# Minibinder variants against a Micromonospora DUF5753 protein

A helix-borne methionine, flanked by a leucine and a glutamate and lying beside a β-strand, marks this site on the DUF5753 domain-containing protein from Micromonospora. The binder is a 64-residue miniprotein. All structures and binding outcomes here are computed, and none comes from an experiment.

Target sequence: MRPGQSKGDSEDMMRGLVLMESLAGGRLPMPLPAVVVRQYPHLLGGTLPVQITELSVTRHRVLTVAMQVAEVLLPQRFYAHFLDDERMYVAFPNCVTVIDRDDPASADTARAVGALFDIPAAQMRFEEMFVNDHPDSPRTEAA

Starting binder: PKEIFKEFKRLFYNGVYFTIAQLKEYLKIFGREDFPLTEKDLEGSLDEIDAFFERVIKYAEKKL

In silico complex, binder last:
Amino acid sequence: MRPGQSKGDSEDMMRGLVLMESLAGGRLPMPLPAVVVRQYPHLLGGTLPVQITELSVTRHRVLTVAMQVAEVLLPQRFYAHFLDDERMYVAFPNCVTVIDRDDPASADTARAVGALFDIPAAQMRFEEMFVNDHPDSPRTEAA
Amino acid sequence: PKEIFKEFKRLFYNGVYFTIAQLKEYLKIFGREDFPLTEKDLEGSLDEIDAFFERVIKYAEKKL
């Protein structure tokens, strides 16, 4: 722990995951009050290669960052999401939804919103994403 | 514009929070461009943002 940091610093950070192919212009908005942690390839749905940028952002700034990302998400591509152990913010094109881990109805609401943007339900397993970064990663793809 | 306002309300009450850019477009459609919007309106806690959207809805509803 670094000197001068307030108590609970790690509890105040949220992780963001953004598919770069979903962004207008292929890059994050500038300025963005978030730190890029890493970038890595992923196979969305096991078949579509995408580049994921992982972000770190404070809880106090996460809504601002999610809204900035939402403003540049292309229609009918994919969402971005930001989470900690208890809450998830899901950015869709020009909107953001909120999921509380201990409130299952909030995940249902987010899925209903995502369906308006034609995102498949199989790609919106938000409850699993509190413990797995990618619901389409190393799971069986068979129906 | 009344049909679009109804859908806007339905989306909000289903958990949709719109960006400032999108809100500007909705307010134009509602004939409410005089409602003040700043980027700071979407900074803060979820409860504060929720209250902000309630104010937008109340203002637009009274004019439609």

The methionine is target Met67, and its helix also carries Leu63, Thr64, Ala70 and Glu71. In the starting model, binder residues Val16 to Thr19 run along target Asn94 to Val96, while binder Leu42 and Ile49 rest against the helix. Each step makes one or two substitutions in the reference, meaning the best design so far.

Step 1. S45I/I49F is predicted to weaken binding greatly. Binder Ile49, in the third helix, rests on target Leu63, whereas loop residue Ser45 has no stable contact. The variant cannot be placed reliably. The phenyl ring may crowd Leu63, but the two substitutions are not tested separately.

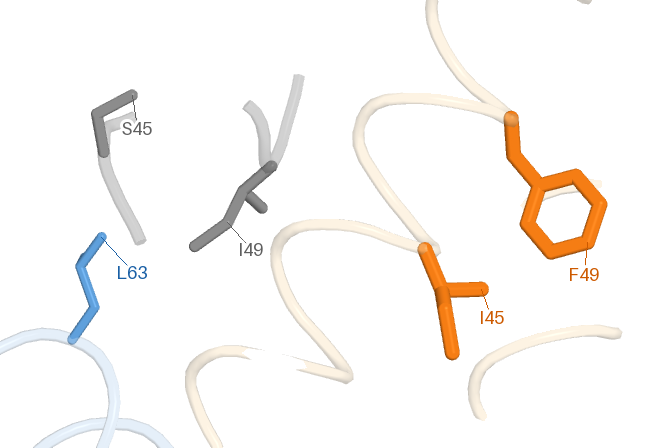
S45I/I49F laid onto the reference pose near target Leu63, with old side chains gray, new ones orange and target residues blue. These views use one predicted model apiece and draw its polar contacts as dashes; the discussion ignores those that don't recur across predictions.

Step 2. T19R is predicted to weaken binding sharply. Binder Thr19, just past the strand, nestles among target Met67, Ala70, Glu71 and Asn94 and hydrogen-bonds to the last. With arginine there is no dependable model of the complex, probably because it is too long for this niche.

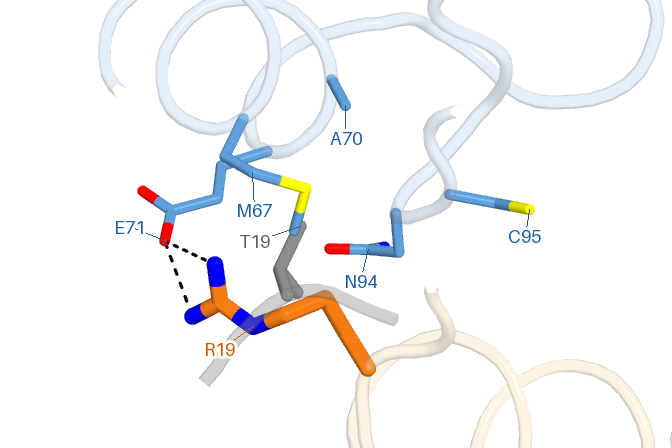
T19R among target Met67, Ala70, Glu71, Asn94 and Cys95.

Step 3. With V16M, predicted binding is much weaker. Val16, on the binder strand, lies against target Cys95, and the variant's position is uncertain. Valine's compact, β-branched shape favors strands, so a flexible methionine may loosen the pairing.

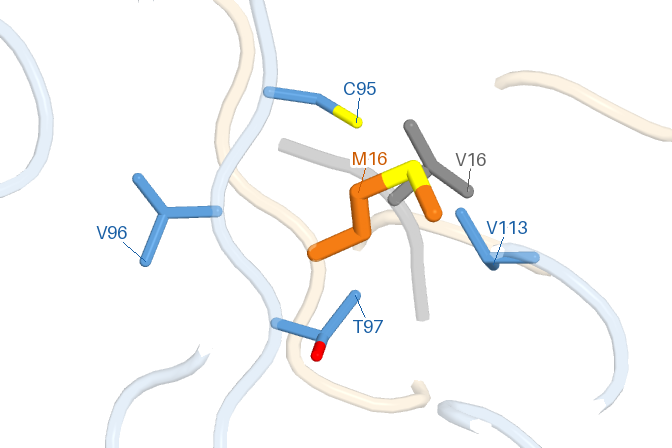
V16M beside target Cys95, Val96, Thr97 and Val113.

Step 4. I20K is predicted to strengthen binding greatly, and the variant becomes the reference. Position 20, in the binder's second helix, only grazes target Glu71 before and after. A positive charge near that carboxylate plausibly helps through longer-range attraction, although no salt bridge is modelled.

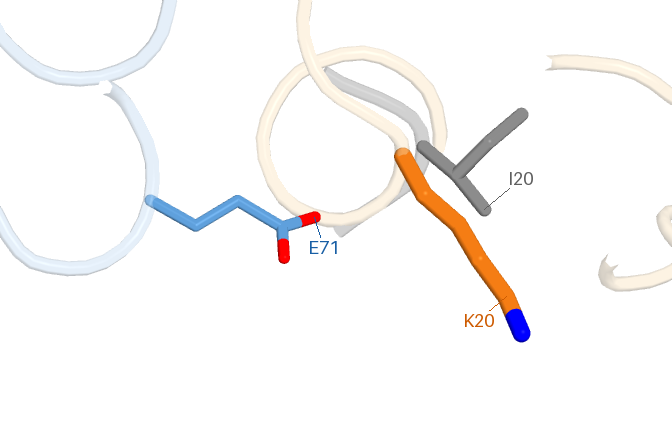
I20K near target Glu71.

Step 5. T19Q weakens predicted binding. The binder glutamine keeps the backbone bond to target Asn94 and adds hydrogen bonds to Glu71 and the Met67 backbone. However, it gives up threonine's packing against Ala70 and its other bond to Asn94. The short residue's fit appears to be worth more than the new bonds.

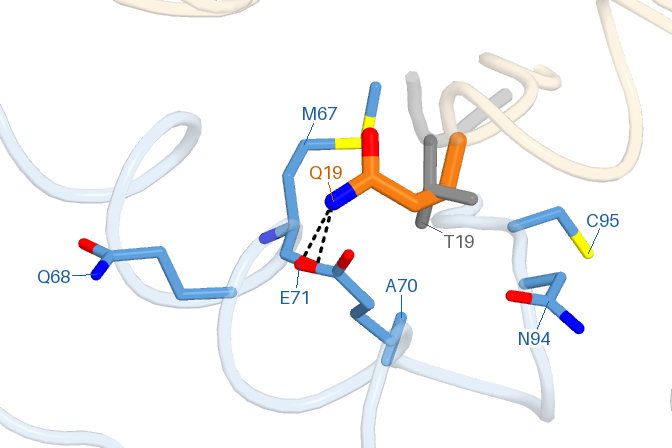
T19Q with target Met67, Gln68, Ala70, Glu71 and Asn94.

Step 6. Together, F18I/L42Y are predicted to weaken binding severely. In the reference, binder Phe18 leans on target Cys95, while binder Leu42 meets Met67 and bonds through its backbone to Thr64. The variant has no trustworthy placement, and either the strand or the loop substitution could be responsible.

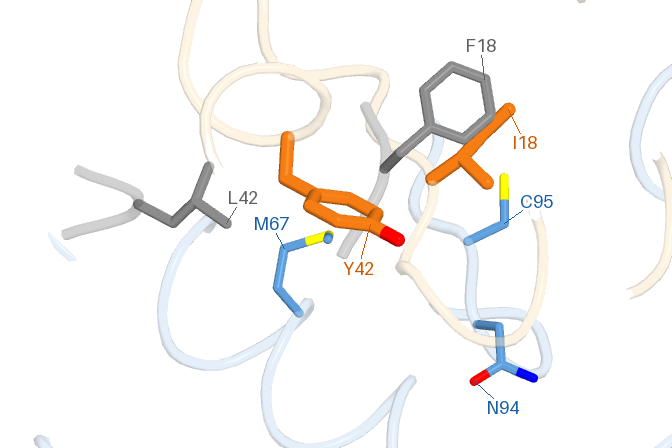
F18I/L42Y with target Met67, Asn94 and Cys95.

Step 7. N14Q leaves predicted binding about the same and is not kept. In the binder's first helix, either amide just brushes target Thr109, so the extra methylene seems to matter little.

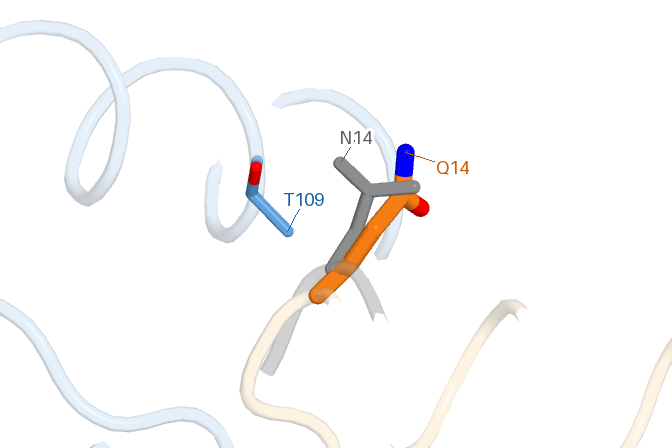
N14Q near target Thr109.

Step 8. Y17H/Q22M is predicted to weaken binding by a wide margin. Tyr17, on the binder strand, spans target Leu63, Met67 and Val98. Histidine keeps the backbone bond to Val96 but loses Val98, and the bond from binder Gly15 to Val98 also disappears. Binder Met22 touches target Asn94 as glutamine does. The smaller ring is a plausible cause, though Q22M may contribute.

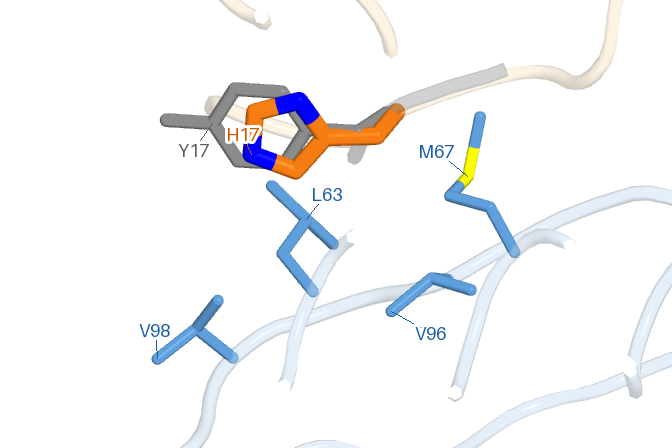
Y17H with target Leu63, Met67, Val96 and Val98.

Step 9. Modelled binding weakens drastically with G15V. Binder Gly15, in the loop leading into the strand, makes a backbone hydrogen bond with target Val98. The variant finds no convincing bound arrangement, perhaps because this turn needs glycine's flexibility or has no room for a side chain.

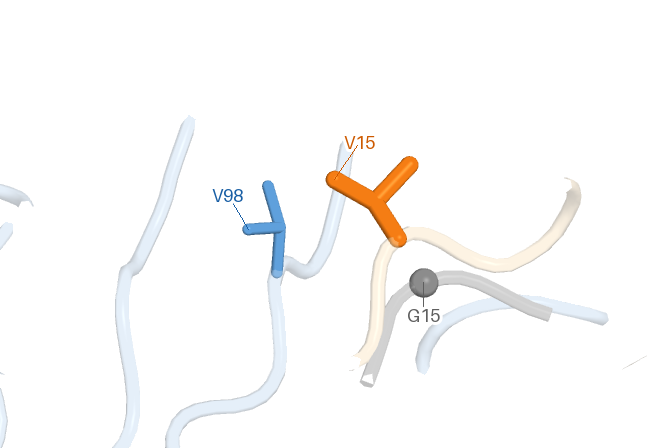
G15V beside target Val98.

Step 10. F53W is predicted to weaken binding. At this position in the binder's third helix, both rings make only marginal contact with target Met67, so the contacts do not explain the loss.

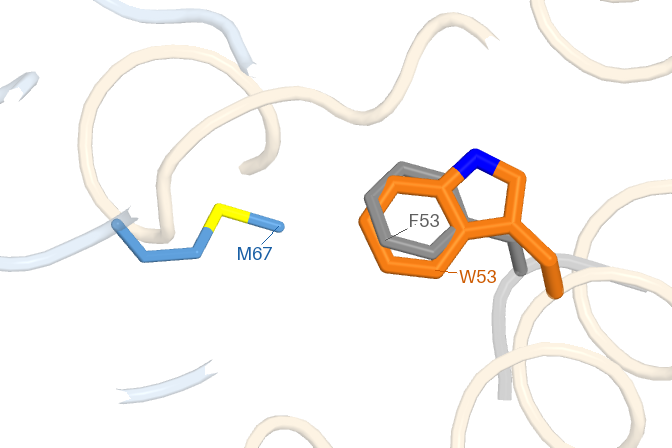
F53W near target Met67.

Step 11. For Q22F, the prediction is much weaker binding. Gln22, in the binder's second helix, sits against target Asn94, which phenylalanine hardly reaches. A rigid aromatic ring probably suits this polar neighbor less well than a flexible side chain.

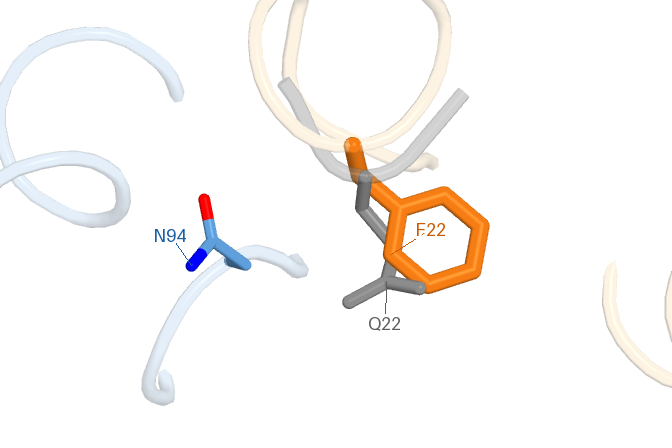
Q22F beside target Asn94.

Step 12. L42F is predicted to strengthen binding and joins I20K in the reference. Binder Leu42 has a backbone bond to target Thr64 and packs against Met67, whereas phenylalanine only skims both. Its own contacts therefore do not explain the gain. Neighboring binder Glu43 now meets Thr64, which suggests that the loop settles differently.

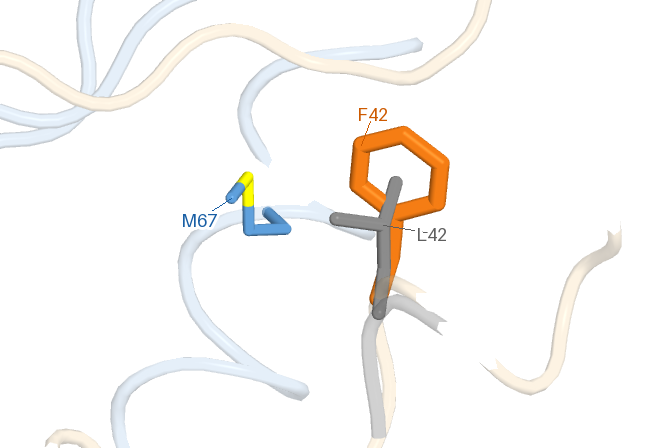
L42F beside target Met67.

Step 13. G44W weakens binding in the prediction. The backbone bond from binder Gly44 to target Thr64 is lost, as is the contact of binder Glu43 with Thr64, and the indole only grazes Leu63 and Thr64. New contacts elsewhere, with target Thr109 and Val98, apparently fail to compensate.

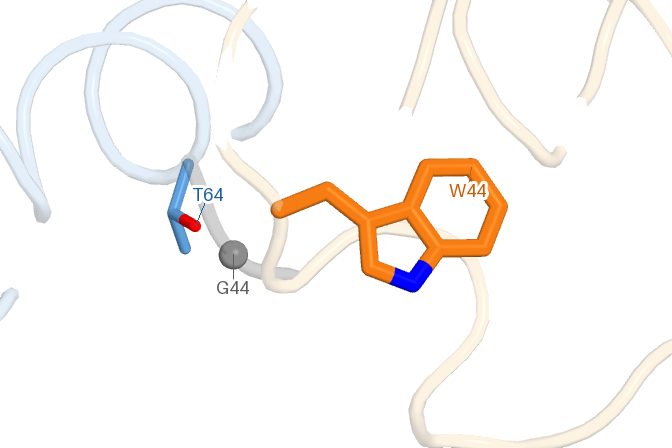
G44W near target Thr64.

Step 14. E43R is predicted to weaken binding heavily. Binder Glu43 rests on target Thr64, and the arginine variant cannot be positioned with confidence. Its length or its reversed charge may disturb the loop.

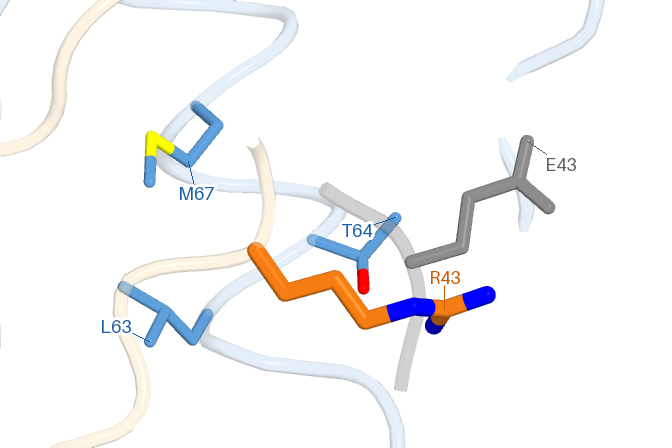
E43R laid onto the reference pose, with target Leu63, Thr64 and Met67.

Step 15. K20N makes computed binding far weaker. Like lysine, the binder asparagine scarcely touches target Glu71. Binder Ala21 gains contacts with Glu71, but binder Glu43 and Gly44 let go of Thr64. Since lysine outperforms both isoleucine and asparagine, its advantage probably lies in charge rather than polarity alone.

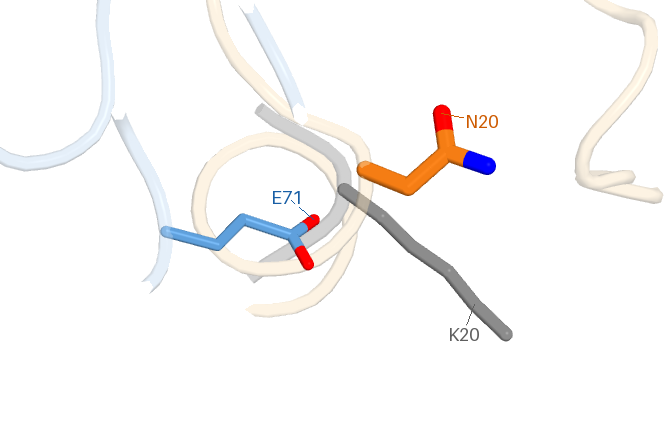
K20N near target Glu71.

Step 16. R32A/E39K is predicted to strengthen binding, and both loop substitutions are carried forward. Binder Glu39 puts a negative charge near target Glu71, whereas lysine lightly touches Gln68. Binder Phe53 also comes to rest on Met67. Position 32 has no lasting target contact in either form, so relief of repulsion is the likelier explanation, though neither substitution is tested alone.

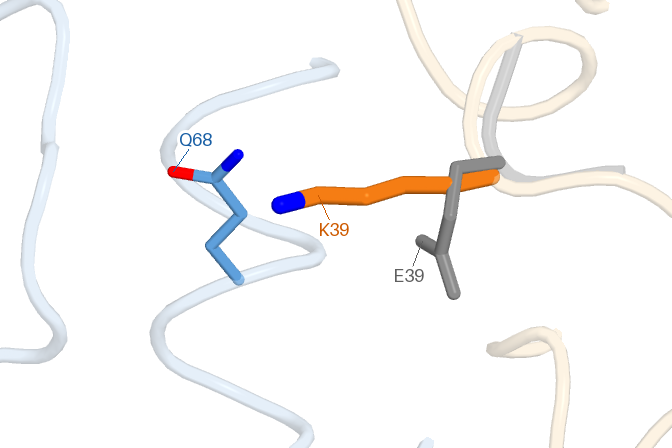
E39K near target Gln68.

Step 17. Predicted binding is essentially unchanged by I29V, and the reference stays. Neither residue, in the binder's second helix, holds a contact with the target, which may be why losing a methyl group is tolerated.

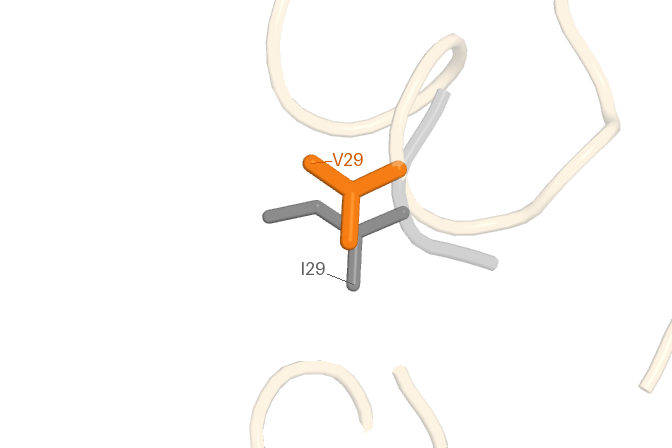
I29V, with no target residue close enough to draw.

Step 18. F18P/I49V is predicted to weaken binding greatly. Binder Val49 still meets target Leu63, but Pro18 loses phenylalanine's packing against Cys95 and only brushes Met67 and Asn94. Binder Glu43 and Gly44 also lose target Thr64, and binder Phe53 loses Met67, despite some gains nearby. Proline may distort the strand, but a cost from I49V cannot be excluded.

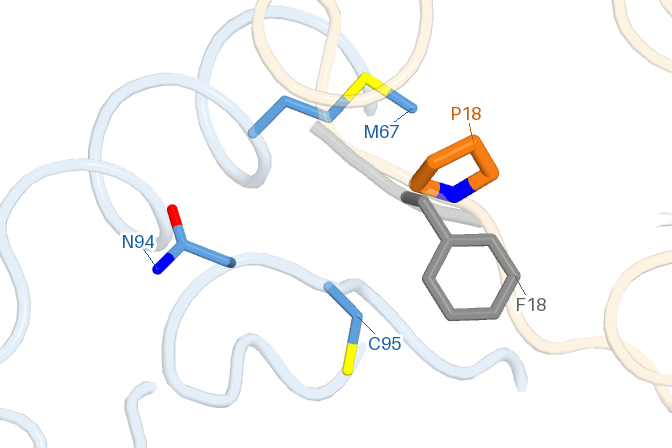
F18P with target Met67, Asn94 and Cys95.

The best design overall is the reference from step 16, carrying I20K/R32A/E39K/L42F. It is predicted to bind far more strongly than the start, and its interface is modelled with confidence.

Final binder: PKEIFKEFKRLFYNGVYFTKAQLKEYLKIFGAEDFPLTKKDFEGSLDEIDAFFERVIKYAEKKL

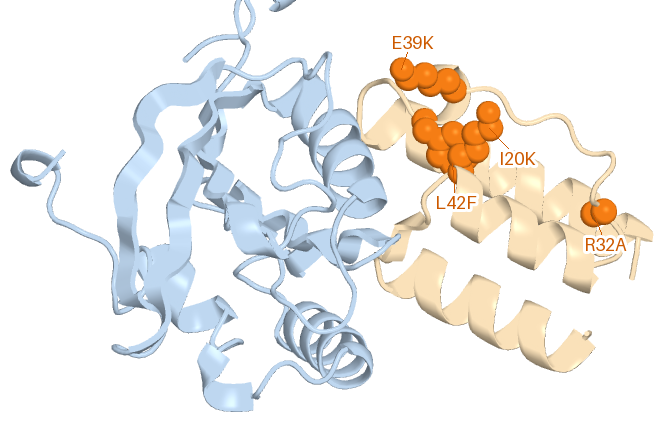
The whole final complex, with the target pale blue, the binder pale orange and side chains that differ from the start as orange spheres.

The predictions favor a binder that pairs its backbone with the target's, joining binder Gly15, Tyr17 and Thr19 to target Val98, Val96 and Asn94. This segment does best with glycine at 15, compact valine at 16 and short, hydrogen-bonding threonine at 19, supported by glutamine at 22. Binder Tyr17, Phe18 and Ile49 supply hydrophobic packing and appear worth keeping, although each is varied only alongside another substitution.

Along the target helix, the models favor phenylalanine at binder positions 42 and 53 against Met67, with binder Glu43 and Gly44 holding Thr64. Near target Glu71 they prefer lysine at binder position 20 and probably no acidic residue at 39. They disfavor longer side chains at 16 and 19, valine at 15, phenylalanine at 22, arginine at 43 and tryptophan at 44 or 53, and proline in the strand is probably best avoided too.